Mutating a nanobody against deoxynogalonate monooxygenase

The target is bacterial deoxynogalonate monooxygenase: MPGFEELDPKVTLADQFKTEEGPVVLVNLFTVDANEEDALVKAWSHDAAFMKTQPGYISTQLHKGIAGSSTFVNYAVWKDVESFRNAFTHPEFQHRIAQYPRTAIAKPHLFKKLAVDDHCVA

The starting nanobody, numbered sequentially along its chain: QVQLQESGGGLVQAGGSLRLSCTYSGQYSYMSLRGWFRQAPGKERETVATIMLWIGFAQYADAVKGRFTISRDNAKDTVYLEMNSLKPEDTAVYYCASRPLASIDPDDYNWGQGTQVTVSS

Here is the predicted structure of the unmutated complex.
């Protein structure tokens, strides 16, 4: 059973689920003990297999921390909050997250891309 | 197995309020779905409100949205249902329940004994 922490305690993931915005980016930061890294990637792979079948799924990319870091970041794009919320609350997804290694801690949060003049587009 | 104890039911006039409590004990995980269900005489048991205990995300039946609030107090191992603007059609036996997230069977709940809520006109 993984741990869960809020990236922003003042605006929780549950608060974000109450909104109607899109497209959104999920950023989910993981930490895990070094001896459970492979177990985390396997559990994430099972999650990803389910999530990519869900309405409104667009893309995902798992990143590993460099220099032997036991950290991961999942960057995923979804059509809107409703689509991600439906997938996240689906019993099949809930079942799969229970399979994560015991030392894993996740910090999921939803973002929107910003347009910043001269630097990036939304 | 998780053990569940409801309290707070009773008789109230239409427009009134009640707070139900469900205290959990025994072996359980914060990776669980907790909820309140109700059954009126001659009707099937129906979902009232659920909360994903681990993230605090609540969902409600349409009939109670805006009037009922589910909440958690993990320090007391308790889930609450605040019922406001009560109507006679809210009259039912209210049950609390818990289902582990590891189970994909939507009916895999452990149930409390139930507490009667009666709303008089």
């Amino acid at each position: 059973m993984p741990g869960f922490e809020e990236l922003d305690p003042k605006v929780t993931l549950a608060d974000q689920f109450k909104t109607e915005e899109g497209p959104v980016v999920l950023v989910n930061l993981f930490t895990v003990d070094a001896n459970e890294e492979d177990a985390l990637v396997k559990a994430w792979s099972h999650d990803a297999a389910f999530m990519k079948t869900q309405p409104g799924y667009i893309s995902t990319q798992l990143h590993k921390g460099i220099a032997g870091s036991s950290t991961f970041v999942n960057y995923a794009v979804w059509k809107d909050v409703e689509s991600f919320r439906n997938a996240f609350t689906h019993p099949e997804f809930q079942h799969r997250i229970a399979q994560y290694p015991r030392t894993a801690i996740a910090k999921p949060h939803l973002f929107k891309k910003l347009a910043v003049d001269d630097h990036c587009v939304a | 197995q998780v053990q569940l104890q409801e309290s707070g039911g009773g008789l109230v006039q239409a427009g009134g309020s009640l707070r139900l409590s469900c205290t959990y004990s025994g072996q359980y995980s914060y990776m669980s779905l907790r909820g309140w269900f109700r059954q009126a005489p001659g009707k099937e048991r129906e979902t009232v409100a659920t909360i994903m205990l681990w993230i605090g995300f609540a969902q409600y039946a349409d009939a109670v949205k805006g009037r009922f609030t589910i909440s958690r107090d993990n320090a007391k191992d308790t889930v609450y249902l605040e019922m406001n603007s009560l109507k006679p059609e809210d009259t039912a036996v209210y049950y609390c329940a818990s289902r582990p997230l590891a189970s994909i069977d939507p009916d895999d709940y452990n149930w409390g004994q139930g507490t009667q809520v009666t709303v008089s006109s």

The structures here are predictions, and each verdict on binding comes from scoring their interfaces, not from measurement.

The first mutant combines W54S, G56F and F57E in CDR2, and it is far inferior to the starting design by the score. In that design, Trp54 rests against the target's Phe4, Phe88 and Ile97, Phe57 meets its Ala14, Phe17, Arg85 and Thr89, and Gly56 only grazes its Ala14. The mutant cannot be placed reliably. Trading two aromatic rings for polar groups probably costs too much on this largely hydrophobic surface.

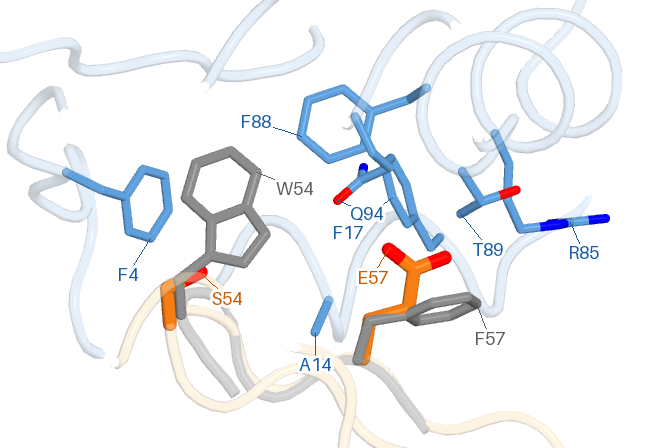
W54S and F57E laid onto the earlier pose near target Phe4, Phe17 and Phe88, with old side chains gray, new ones orange and target residues blue. Dashes in these pictures mark polar contacts in a single prediction; a bond that most other predictions lack is treated as absent in the text.

With M52L and F57Y in CDR2 and A102S in CDR3, the modelled interaction gets stronger. Leu52 keeps methionine's contacts with target Thr89 and Gln94, Tyr57 keeps the old ring's partners except Ala14, and Ser102 preserves a backbone hydrogen bond to target His95. Nearby, the binder's Met31 reaches target Ala98 and its Trp54 reaches Gln94. These conservative swaps may let the loops settle better, and the mutant becomes the incumbent, the design to beat.

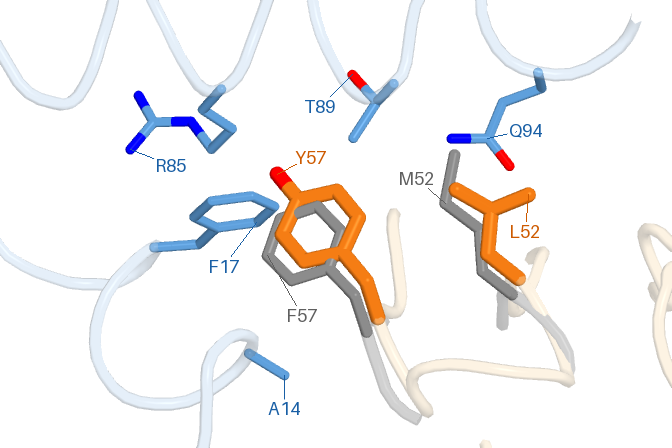
F57Y and M52L beside target Ala14, Phe17, Arg85, Thr89 and Gln94.

Y28S and R34G in CDR1, together with I104L in CDR3, give a mutant that is superior by the score. Neither CDR1 position touches the target consistently, before or after. Ile104 lies against target His95, while Leu104 also reaches Pro91 and Glu92. Leucine's shape may suit this helical stretch better, though the CDR1 mutations could help indirectly. All three are carried forward.

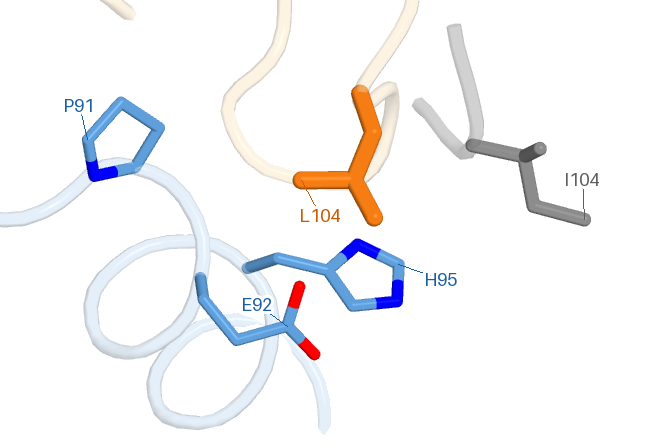
I104L with target Pro91, Glu92 and His95.

Next come I55K in CDR2 and L101Y and L104F in CDR3, and the modelled interaction gets much weaker. No dependable pose emerges. The incumbent's Ile55 sits against target Phe4 and Phe88, an unwelcoming spot for lysine's charge. Its Leu101 and Leu104 lie along the target's Gln94 and His95, where larger rings may not fit.

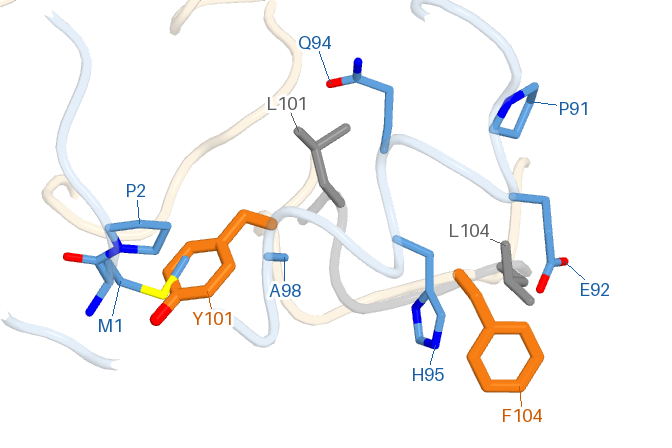
L104F and L101Y laid onto the earlier pose near target Pro91, Glu92, Gln94 and His95.

L52F and W54V, both in CDR2, strengthen the modelled interaction. Phe52 still meets target Thr89 and Gln94. Val54 touches target Met1 and Phe4, giving up tryptophan's contacts with Phe88 and Ile97 and its hydrogen bond to Gln94. The binder's Met31 loses contacts too, but its Ser32 gains target Gln94 and its Ile55 gains Leu13 and Phe17. Less bulk at 54 may let Ile55 sit deeper. This is the new incumbent.

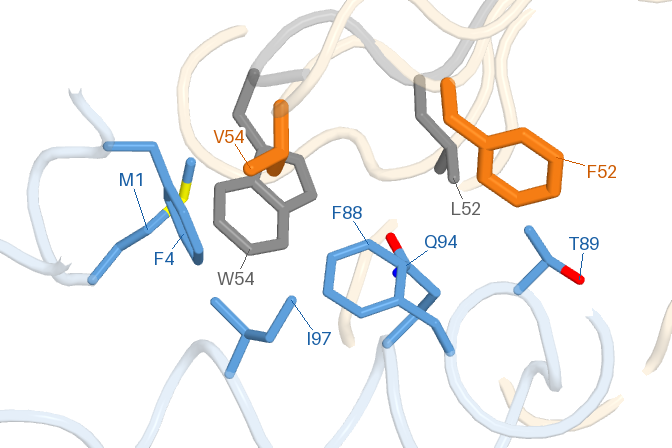
W54V and L52F among target Met1, Phe4, Phe88, Thr89 and Gln94.

A mutant carrying F52L, L53G and V54N in CDR2 is superior by the score and takes over as incumbent. Leu52 adds target Phe88 to Thr89 and Gln94. Asn54 stays against target Phe4 while its amide, unlike valine, hydrogen-bonds to Gln94. Position 53 has no lasting contact either way, though glycine may free the loop. The binder's Tyr30 now touches target Met1 and hydrogen-bonds to the backbone of Pro2 and Phe4. These gains seem to outweigh contacts lost by its Ser32 and Leu101.

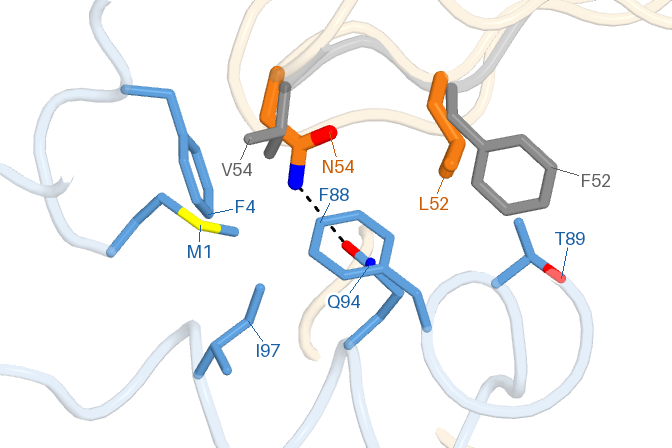
V54N and F52L with target Phe4, Phe88, Thr89 and Gln94.

After L52N, Y57E and S102M, the modelled interaction is much weaker. The mutant has no trustworthy placement. It takes Leu52's hydrocarbon away from target Phe88 and Tyr57's ring away from target Ala14, Phe17, Arg85 and Thr89. Glutamate might seem a natural partner for that arginine, but it probably cannot replace a ring's broad contact. Methionine also adds bulk where Ser102 meets target His95.

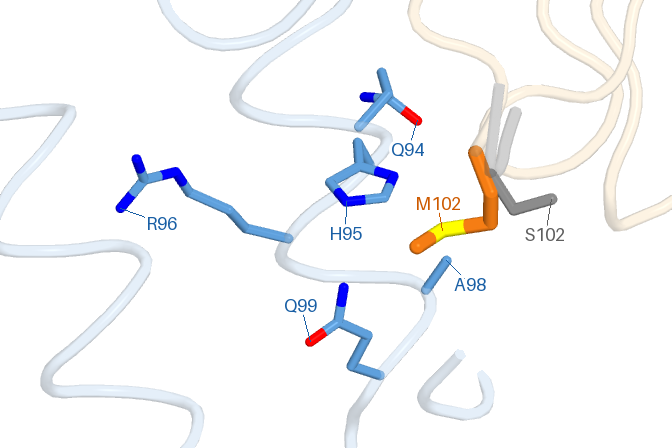
S102M laid onto the earlier pose near target Gln94, His95, Arg96 and Ala98.

The pair I55F and L101N is far inferior by the score. The incumbent's Ile55 nestles among target Phe4, Leu13, Phe17 and Phe88. Its Leu101 touches target Met1 and Gln94 and shares a main-chain hydrogen bond with His95. The mutant's pose is uncertain, but a ring could crowd the first site, and asparagine offers the second less nonpolar surface.

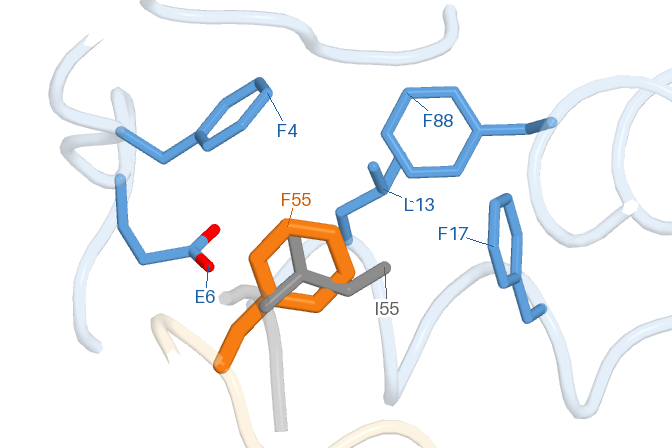
I55F surrounded by target Phe4, Leu13, Phe17 and Phe88.

I55L, Y57F and L104F together weaken the modelled interaction sharply. Again the prediction settles on no convincing pose. Phenylalanine at 57 is compatible with the starting interface, so suspicion falls more on the altered branching at 55, amid the target's phenylalanines, or on the ring replacing Leu104 beside target Glu92 and His95.

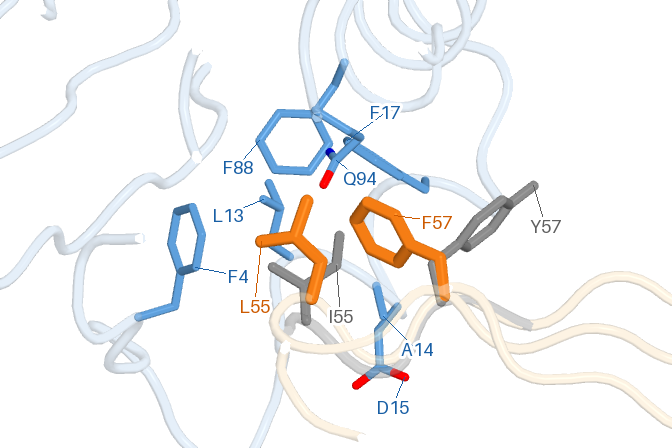
I55L and Y57F laid onto the earlier pose near target Phe4, Leu13, Ala14, Phe17 and Phe88.

Pairing I55L with L101T also leaves the mutant far inferior by the score. With no reliable pose, only the old contacts offer clues. Leucine matches isoleucine in size but branches farther from the backbone, which may matter in the hollow around target Leu13 and Phe17. Threonine may equally be too short to cover target Met1 and Gln94 as Leu101 does.

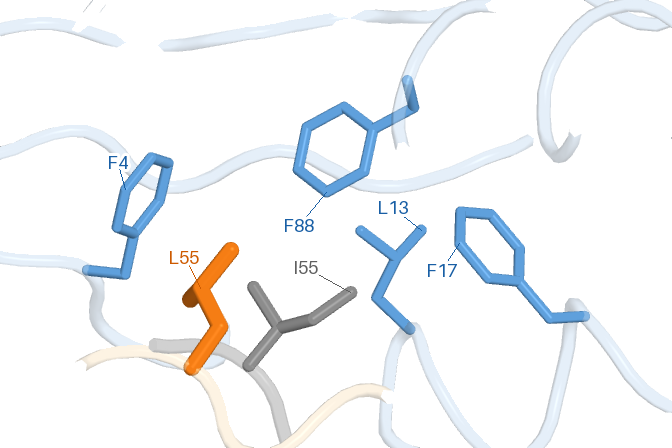
I55L beside target Phe4, Leu13, Phe17 and Phe88.

For L52D, N54F and L104P, the modelled interaction gets much weaker. Asp52 hydrogen-bonds to target Gln94 but abandons Phe88 and Thr89. Phe54 spreads across target Met1, Phe4, Gln94 and Ile97, without asparagine's hydrogen bond. Pro104 keeps only target His95, and the binder's Ser102 loses its bond to that residue. The new ring apparently cannot offset what is lost in both loops.

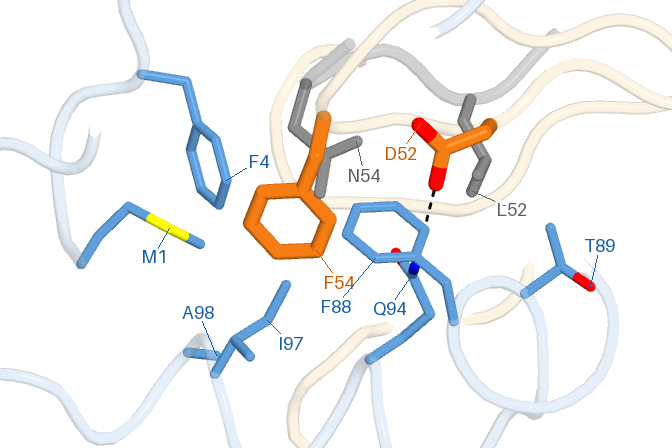
N54F and L52D with target Phe4, Phe88, Thr89, Gln94 and Ile97.

N54T, L101F and S102Q make a mutant that is far inferior by the score. Thr54 keeps a hydrogen bond to target Gln94, and Phe101 extends to target Ile97 and Ala98. However, Gln102 only brushes target His95, without serine's backbone bond, and the binder's Tyr30 loses its bonds to target Pro2 and Phe4. The extra packing may come at the expense of these polar anchors.

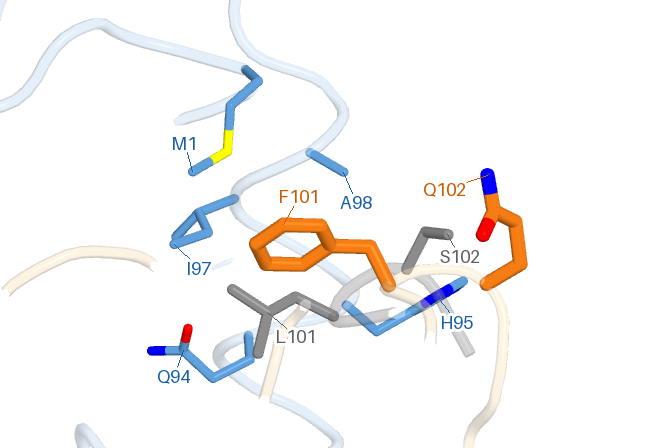
L101F and S102Q near target Met1, Gln94, His95, Ile97 and Ala98.

G56S in CDR2 and R99L in CDR3 produce a much weaker modelled interaction. Ser56 skims target Ala14 just as glycine does, and Leu99 loses only arginine's faint touch on target Pro91. The contacts do not explain so large a drop. Glycine may permit a turn that serine strains, or Arg99 may support its own loop.

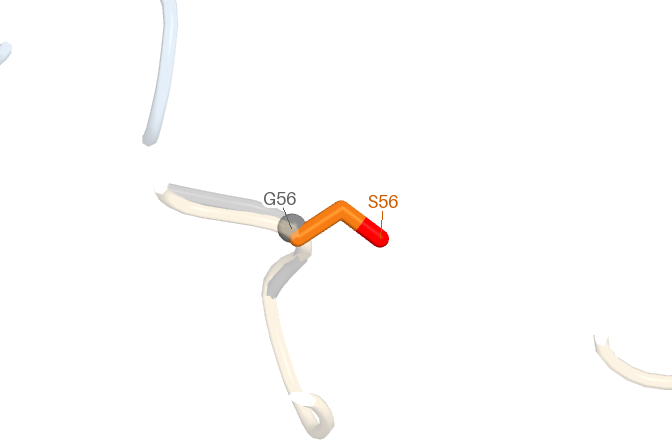
G56S, with no target residue close enough to be drawn.

With L52I and G56F, the design is far inferior by the score. Ile52 holds target Thr89 but loses Phe88 and Gln94, while Phe56 remains marginal to target Ala14 despite its size. The binder's Tyr30 lets go of target Met1 and Pro2, and its Leu101 loses the main-chain bond to His95. A distorted CDR2 may be shifting the whole nanobody.

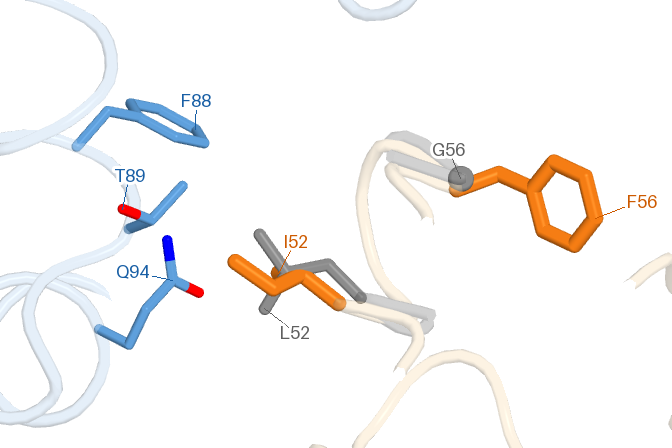
L52I and G56F, shown with target Phe88, Thr89 and Gln94.

The modelled interaction weakens greatly under Y30W, N54H and I55L. No credible pose is found. Tryptophan lacks the hydroxyl with which Tyr30 can bond to the target's N-terminal backbone, histidine may not reproduce Asn54's bond to target Gln94, and leucine again reshapes position 55. Any of these could contribute.

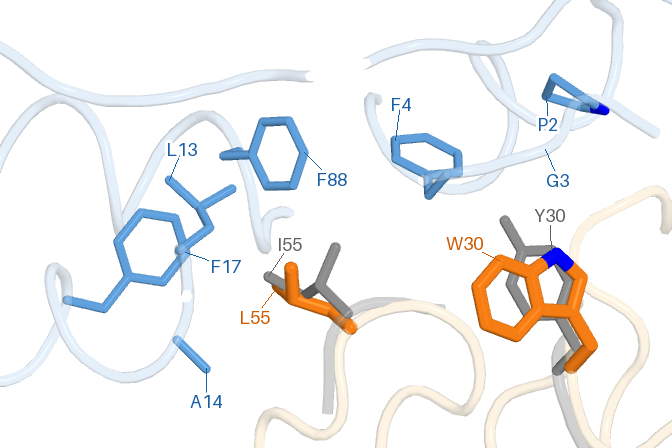
I55L and Y30W near target Pro2, Phe4, Leu13, Phe17 and Phe88.

Two CDR3 mutations, L101F and L104R, prove far inferior by the score. The mutant's position on the target is unresolved. Arginine could in principle pair with target Glu92, but it gives up Leu104's compact nonpolar contact there and at His95. Phenylalanine meanwhile enlarges a side chain next to target Met1 and Gln94.

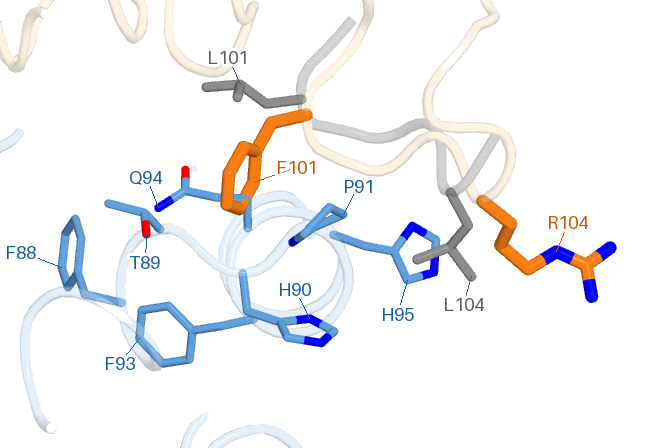
L101F and L104R laid onto the earlier pose near target Pro91, Gln94 and His95.

L52I, N54W and S102A make the modelled interaction much weaker. Ala102 keeps the backbone bond to target His95, but Ile52 loses target Phe88. Trp54 covers target Met1, Phe4, Phe88, Gln94 and Ile97 and hydrogen-bonds to Gln94. Yet the binder's Ile55 loses target Leu13 and Phe17, and its Tyr57 loses Ala14. This mirrors the earlier removal of tryptophan, suggesting that its bulk holds the neighboring residues off the target.

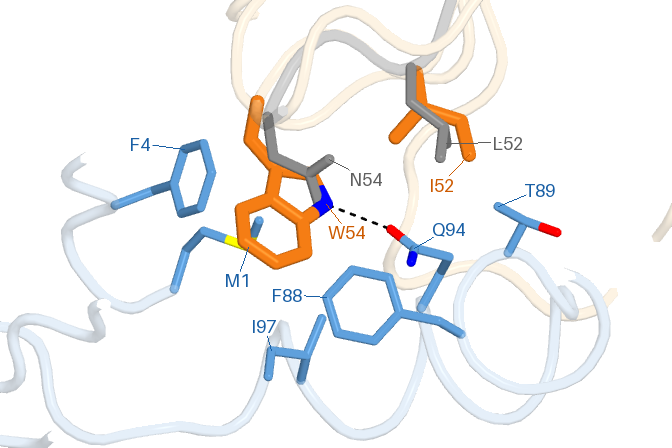
N54W and L52I among target Met1, Phe4, Phe88, Gln94 and Ile97.

The best design overall is the incumbent established by F52L, L53G and V54N. It is far superior to the start by the score, with a confidently predicted interface, and its net mutations are Y28S, R34G, M52L, L53G, W54N, F57Y, A102S and I104L.

Its sequence is: QVQLQESGGGLVQAGGSLRLSCTYSGQSSYMSLGGWFRQAPGKERETVATILGNIGYAQYADAVKGRFTISRDNAKDTVYLEMNSLKPEDTAVYYCASRPLSSLDPDDYNWGQGTQVTVSS

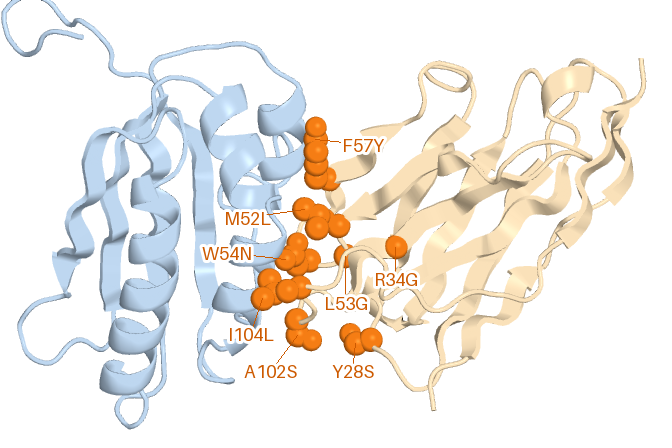
The whole final complex, with the target pale blue, the binder pale orange and side chains that differ from the start as orange spheres.

The predictions favor a binder whose CDR2 fits closely against the target's hydrophobic patch. That means isoleucine at 55 among target Phe4, Leu13, Phe17 and Phe88, leucine at 52 against Phe88 and Thr89, and an aromatic ring at 57 across Phe17 and Arg85. Position 54 does best with a compact residue such as asparagine, which can bond to target Gln94, and position 56 with glycine.

Around that core, they favor the binder's Tyr30 and Met31 at the target's N-terminus, leucines at 101 and 104 along the helix bearing Gln94 and His95, and a small residue at 102 with a backbone bond to His95. They disfavor charges at 52, 55, 57 and 104, added bulk at the CDR3 contacts, and loss of Ile55, even to leucine, or of Arg99. Because every mutant combines mutations, these preferences are inferences from patterns, and none is proven for a single position.